# Exploring a minibinder interface on a DUF2017 protein

The starting design was a 71-residue minibinder against a DUF2017 domain-containing protein from Opitutae. All structures and binding outcomes here were computed, not measured.

Target sequence: MIEFQLNVDARLLQSLLPEIEKTFAQSYKNKRHLFKCPITDDEDLIHAWEQGLADDSLEDRLALAKIFKSPKFKYGYVELEESDAEAALRSLTELRLSLRENALSEVRDSELESGNLSLSRRQSSVKVAYFTYLILAEIQESLLASE

Starting binder: MRARRHLRYQEALLVARVLRQVPGGVTVELDEEEGRLTITFRVGEKTYTRVYDVPPEDIPYVRRLIRVFLR

Here is the predicted structure of the unmutated complex.
Amino acid sequence: MIEFQLNVDARLLQSLLPEIEKTFAQSYKNKRHLFKCPITDDEDLIHAWEQGLADDSLEDRLALAKIFKSPKFKYGYVELEESDAEAALRSLTELRLSLRENALSEVRDSELESGNLSLSRRQSSVKVAYFTYLILAEIQESLLASE
Amino acid sequence: MRARRHLRYQEALLVARVLRQVPGGVTVELDEEEGRLTITFRVGEKTYTRVYDVPPEDIPYVRRLIRVFLR
């Protein structure tokens, strides 16, 4: 069992739960749209891409869903079986990429990496997406810190 | 935050995972001395290569990510 407390204001986390759920549901529905094959003129590569996307999806999502469905998550407490950790990590990557490609699409990668994105000037939807992104990043960093 | 910077490695390794069944295979190499992550896909007669700088502080994270995506 992996257990840790997120370093986040519980009231902020609770205000972000709807966006976390939306991001999770949207990433599942739009996976092929969000993760287009990087090479477009090779039929064998496109086929392998589409097969690979189909093969992974459910296991990874079920592992991450266990974190979000926990009644303790709204207080910032994360619990996960060690056997689910890698699948959850992959699903967290998918969610963060989904945020980058959609709600955070106006934000450059350098701004996202530095945290220097002039947040006070951004629309509310961008702010909410950015804080969601940070929470997902903290979950992922905490899971990765274990060896 | 290291997790912020690691998204480009994670995207690269997710692509490698999705494509691991291409007929010519996928190779992922981490050169810890040179600080370089190299991902190679072989499809037919074509080879596609992507190279990423990995500074020393990122090496442990990239090593872990390779296990996460490619084990």

The binder's first helix made most of the interface. Near its beginning, A3 and R4 met the target's E141 and E113, respectively. Further along, binder L7 rested against target R96, L97 and Y133, and binder V15, V18 and L19 gathered around target W49. From the second helix, V68 and F69 lay beside the target's R90, while Y61, R64 and L65 covered its L144.

Each variant was built on and compared with the reference, meaning the best design so far.

## 1. L7G/L19W/Y61F

Put simply, L7G/L19W/Y61F was predicted to make this binder stick far less tightly. In the reference, the two first-helix leucines covered target patches around L97 and W49, and binder Y61 hydrogen-bonded to target E141. The variant could not be placed reliably, so its contacts were unknown. Glycine strips away a side chain and tryptophan demands extra room, but no single substitution could be blamed.

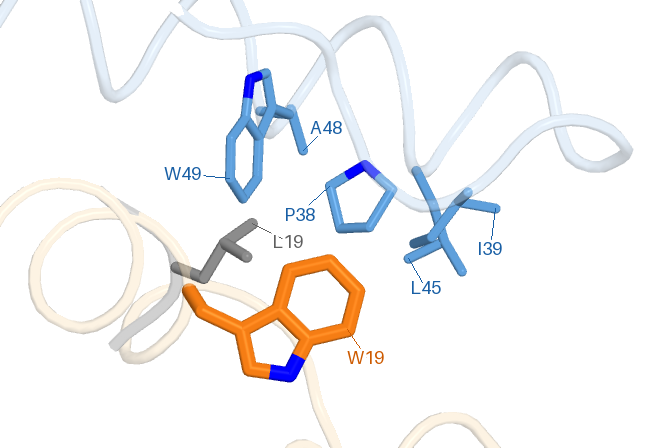
L19W near target L45 and W49, with the old side chain gray, the new one orange and target residues blue. Each close-up shows one of several predicted models, with close polar atoms joined by dashes; the discussion ignores those that don't recur across predictions.

## 2. R5N/E11D

Given R5N/E11D, the binder was expected to bind far worse. Its position 5 only grazed the target before and after. The shorter D11 kept the salt bridge to target R100 but no longer reached L97, and binder A3 lost its hold on target R96, A137 and E141. Asparagine and aspartate both favor helices less than the residues they replaced, which may have compounded the lost packing.

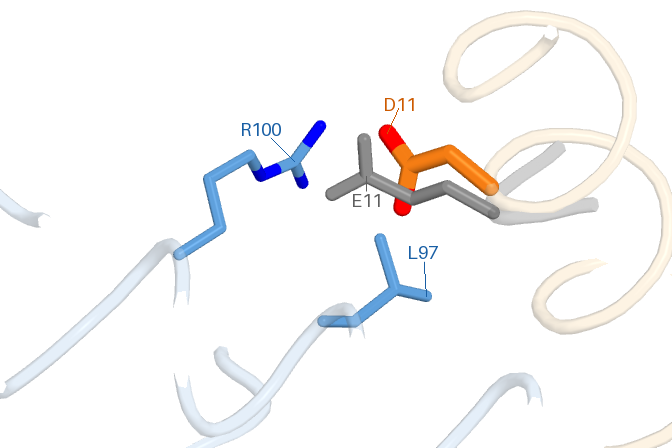
E11D beside target L97 and R100.

## 3. Q10E/K46E

The Q10E/K46E variant was modelled as binding about as tightly as the reference, which stayed in place. On the first helix, E10 preserved glutamine's hydrogen bonds to target T93 and Q140 and added a salt bridge to R96. Binder position 46, on the third strand, made no lasting contact either way. Binder Y61 lost its hydrogen bond to target E141, perhaps offsetting the new charge pair.

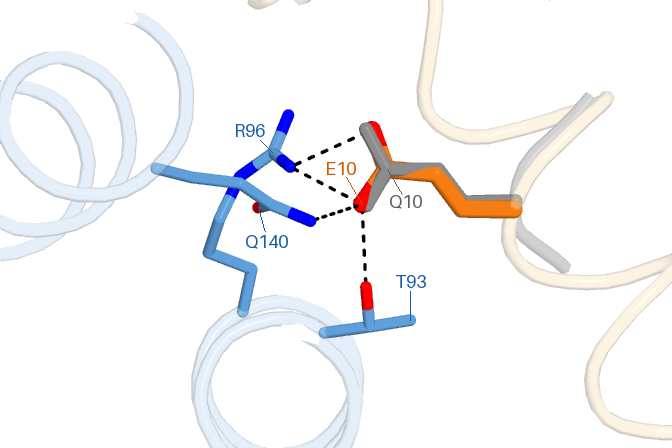
Q10E among target T93, R96 and Q140.

## 4. A3F/R5V

In short, A3F/R5V left predicted binding about where it was, and neither substitution was kept. Binder F3 lay against target A137 and E141 as alanine had, though without the backbone hydrogen bonds to R96 and E141. Binder V5 made no consistent contact. There was apparently room for a larger nonpolar group at the start of the helix.

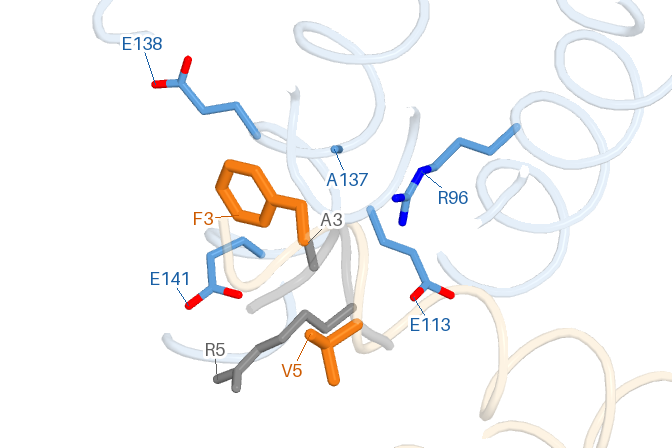
A3F/R5V near target R96, E113, A137 and E141.

## 5. R50Q/F69M

With R50Q/F69M, the binder was predicted to bind worse. On its third strand, R50 had only brushed target P38, and glutamine made no stable contact. On its second helix, F69 had spanned target R90 and T93, whereas methionine here met only R90. A flat, rigid ring may suit this surface better than a flexible chain, although R50Q could also have contributed.

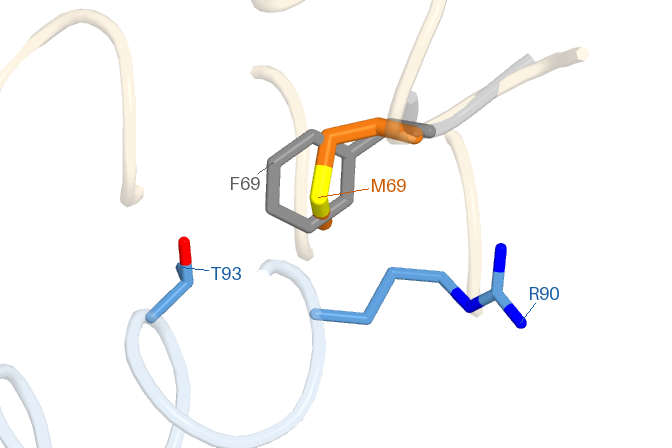
F69M beside target R90 and T93.

## 6. M1E/E11K

The M1E/E11K variant was computed to bind more tightly than the reference and took its place. Binder E11 had paired with target R100 while sitting close to the negative E101. Lysine bridged to E101 instead and preserved the contact with target L97, so relief of charge repulsion was a plausible benefit.

The binder's tip changed too. M1 had skimmed target E141, whereas E1 made a backbone hydrogen bond to target E113, which binder R4 now also held through a salt bridge. Either substitution could have driven the gain.

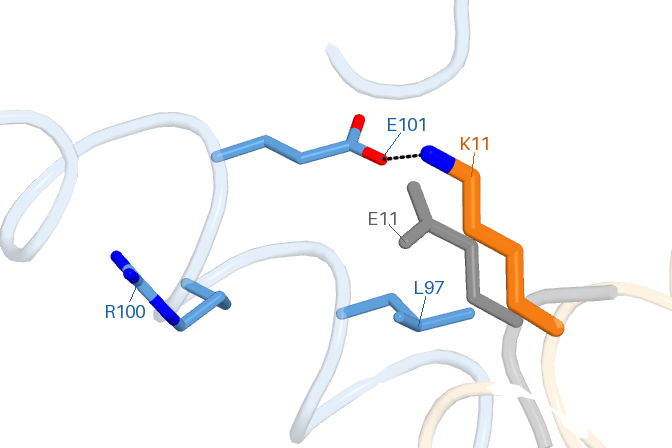
E11K with target L97, R100 and E101.

## 7. R4A/Q21R/Y61V

Put simply, R4A/Q21R/Y61V tightened predicted binding, and all three were carried forward. At the far end of the first helix, R21 turned a glancing contact with target D55 into a salt bridge. Binder A4 still touched target E113 but gave up arginine's salt bridge, and V61 lost tyrosine's contacts with target E141 and L144. Binder A3 and H6 took up contact with E141, so the new interactions may have outweighed those surrendered.

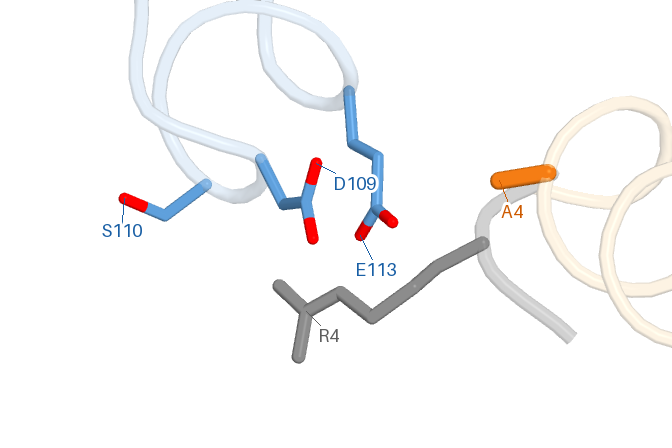
R4A near target D109, S110 and E113.

## 8. L7A/K11R/F69H

Once given L7A/K11R/F69H, the binder was expected to bind far worse. Its L7 had nestled among target R96, L97 and Y133, a patch that alanine scarcely reached. Binder R11 still met target L97, and H69 still met target R90 and T93. Lost leucine packing was the most visible explanation, though the more polar ring at position 69 may also have cost something.

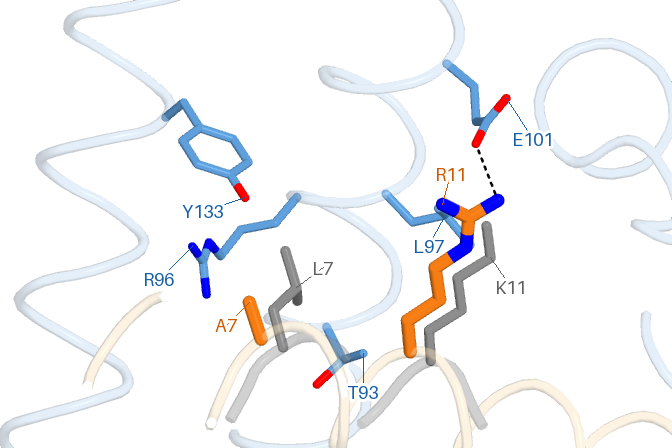
L7A and K11R near target R96, L97, E101 and Y133.

## 9. K11Q/Y48D

Taken as a whole, K11Q/Y48D was predicted to bind about as tightly as the reference and was not adopted. Binder K11, by now without its salt bridge, leaned on target L97. Glutamine did likewise and added a hydrogen bond to target R100, suggesting that positive charge was dispensable here. On the third strand, D48 lost tyrosine's hydrogen bond to target D42 and most of its contact with I39.

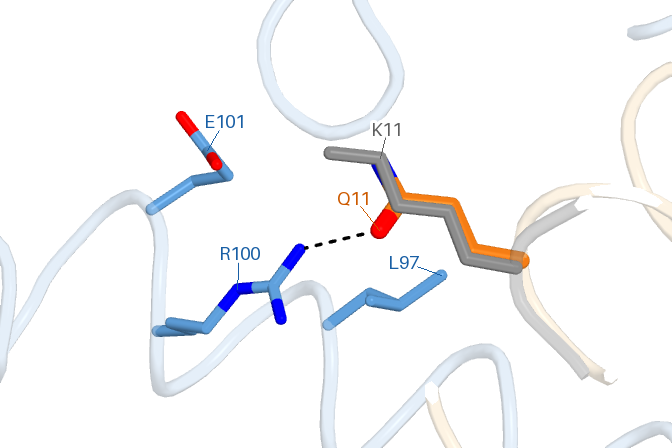
K11Q beside target L97, R100 and E101.

## 10. H6S/R17F/V68I

In plain terms, H6S/R17F/V68I made the modelled binder stick far less tightly. Binder S6 lost histidine's hydrogen bond and packing with target E141. Binder F17 stayed against target R90 without arginine's like charge, and I68 kept most of valine's contacts while reaching target L144. These modest contact changes did not readily explain so large a drop.

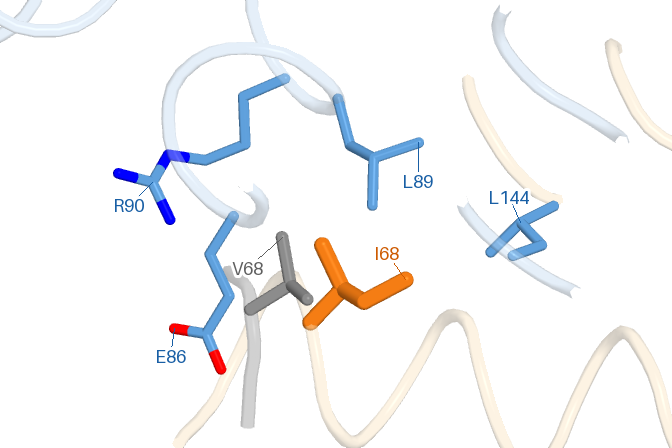
V68I among target E86, L89, R90 and L144.

## 11. A3L/V18G

Given A3L/V18G, the binder was predicted to bind better, and this became the reference. Binder A3 had touched only target E141, while leucine spanned E113, A137 and E141 and made a backbone hydrogen bond to E113. Next door, binder R2 gained bonds to both glutamates as H6 let go of E141.

Binder G18, meanwhile, gave up most of valine's packing against target W49, G52 and L53. A better-seated helix tip may have paid for that loss, but the substitutions were not tested separately.

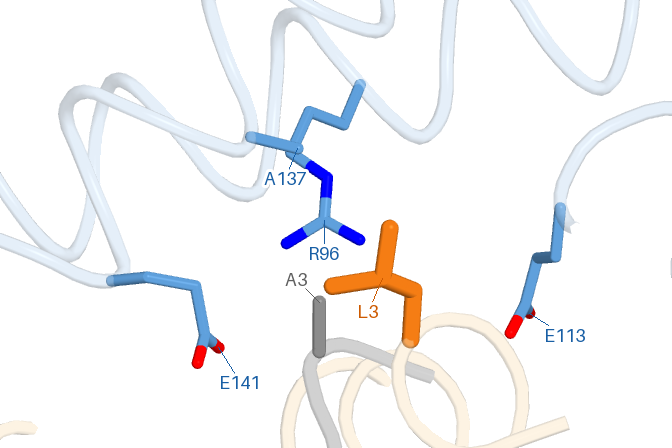
A3L with target R96, E113, A137 and E141.

## 12. L3E/V68I/F69L

The L3E/V68I/F69L variant was computed to bind far less tightly than the reference. Binder E3 gained a salt bridge to target R96 but lost leucine's contacts with E113 and A137, and binder R2 lost its bridge to target E141. On the second helix, I68 retained valine's contacts, while L69 fell short of target T93. An acid may be a poor fit so near the target's glutamates, though all three substitutions remained suspects.

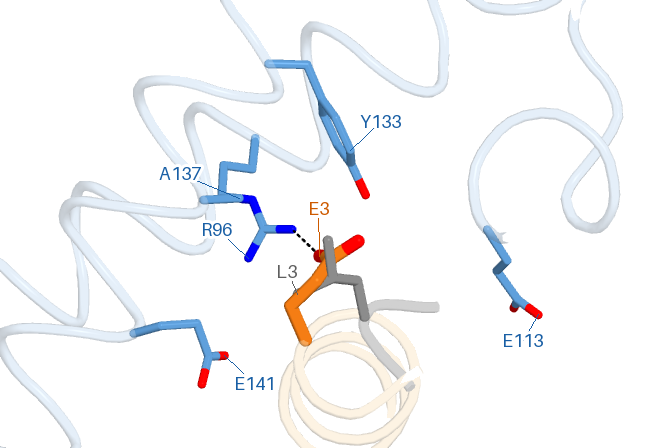
L3E near target R96, E113, A137 and E141.

## 13. R2W/V43T

Simply put, R2W/V43T weakened predicted binding. Binder R2 had made a backbone hydrogen bond to target E113 and a salt bridge to E141, and tryptophan merely brushed both. On the second strand, T43 kept valine's contact with target I39 and added L45. Removing a positive charge from an acidic neighborhood seemed the likelier cause.

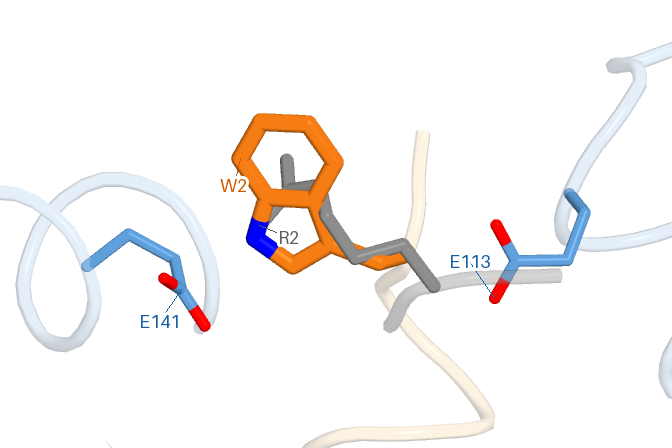
R2W beside target E113 and E141.

## 14. R2S/L7G/V22A

With R2S/L7G/V22A, the binder was expected to bind far worse. Each smaller residue made only a faint contact. Binder S2 lost the bonds to target E113 and E141, G7 vacated the target's R96/L97 patch, and A22, in the loop after the first helix, no longer covered target I39 and L45. Losses along this whole stretch probably added up, and glycine may also have loosened the helix.

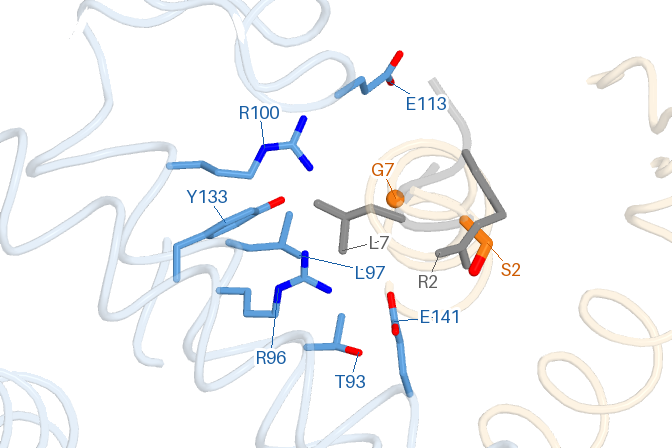
R2S and L7G near target R96, L97, E113 and E141.

## 15. E1L/F69M

The E1L/F69M variant was modelled as binding less tightly than the reference. Binder E1 had rested on target S110, whereas leucine moved over to Q140, E141 and L144. Binder R2 and L3 lost their backbone hydrogen bonds to target E113, and R2 lost its salt bridge. Binder M69 reached both target R90 and T93 this time, so the cost may have come from the rearranged tip, the missing ring or both.

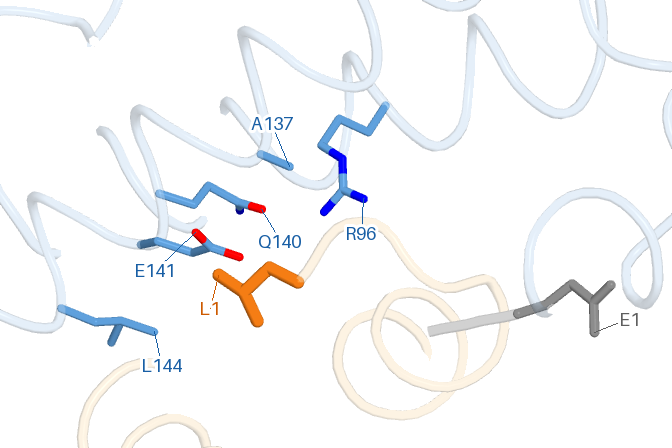
E1L near target R96, Q140, E141 and L144, with the old binder laid onto the new pose.

## 16. R67T/F69Y

In short, R67T/F69Y was predicted to loosen the binder's grip. Its position 67 hardly engaged target E86 in either form. Binder Y69 stayed against target R90 but exchanged packing against T93 for a hydrogen bond, and the distant binder V22 lost contact with target I39 and L45. Burying a hydroxyl means shedding water, a cost the new bond may not have repaid.

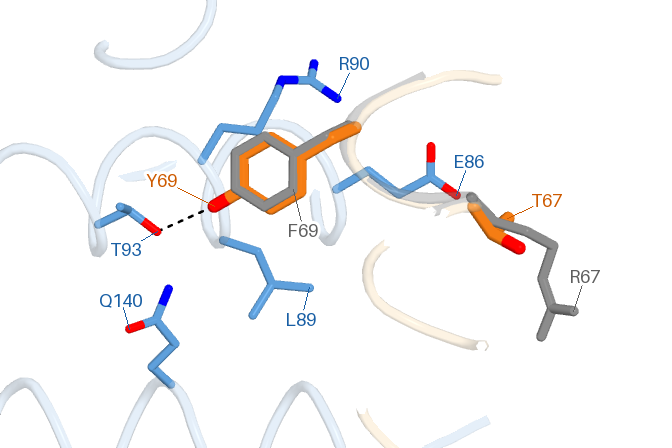
R67T/F69Y near target E86, R90 and T93.

## The resulting design and what the target favors

The best design was variant 11, carrying M1E/A3L/R4A/E11K/V18G/Q21R/Y61V. It was predicted to bind far better than the start, with a confidently modelled interface.

Final binder: ERLARHLRYQKALLVARGLRRVPGGVTVELDEEEGRLTITFRVGEKTYTRVYDVPPEDIPVVRRLIRVFLR

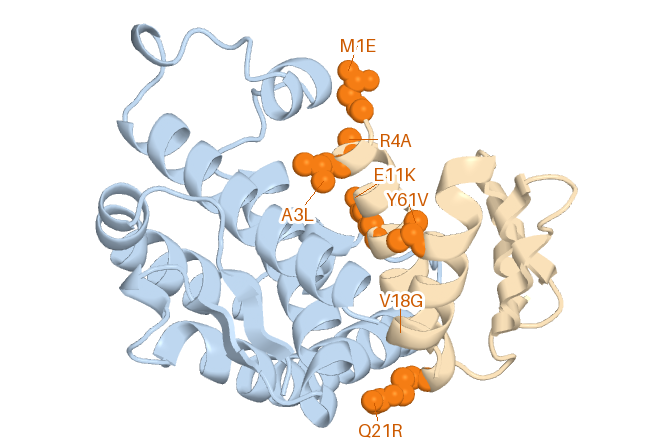
The final complex, with the target pale blue, the binder pale orange and side chains that differ from the start as orange spheres.

The predictions favored leucine at binder position 7, against target R96 and L97, and phenylalanine at 69, across target R90 and T93. Every variant that replaced either fared worse, although always with other substitutions present. Valine at 68, beside target E86 and L89, likewise looked safer than isoleucine.

At the binder's tip, the favored pairing was a positive R2 and a nonpolar L3, engaging target E113 and E141. Binder position 10 accepted glutamine or glutamate as a hydrogen-bonding partner for target T93 and Q140. Position 11 appeared to suit a long, non-acidic side chain, such as lysine or glutamine, that reached target L97. Further along, the binder's nonpolar V15, L19 and V22 covered the target's P38, I39, L45 and W49, while binder R17 and R21 ended up paired with target D56.

The predictions argued against shrinking binder position 7, removing the charge at 2, or placing an acid at 3 or 11. They gave no assurance that an extra salt bridge or hydrogen bond would help, particularly when it came at the expense of nonpolar packing.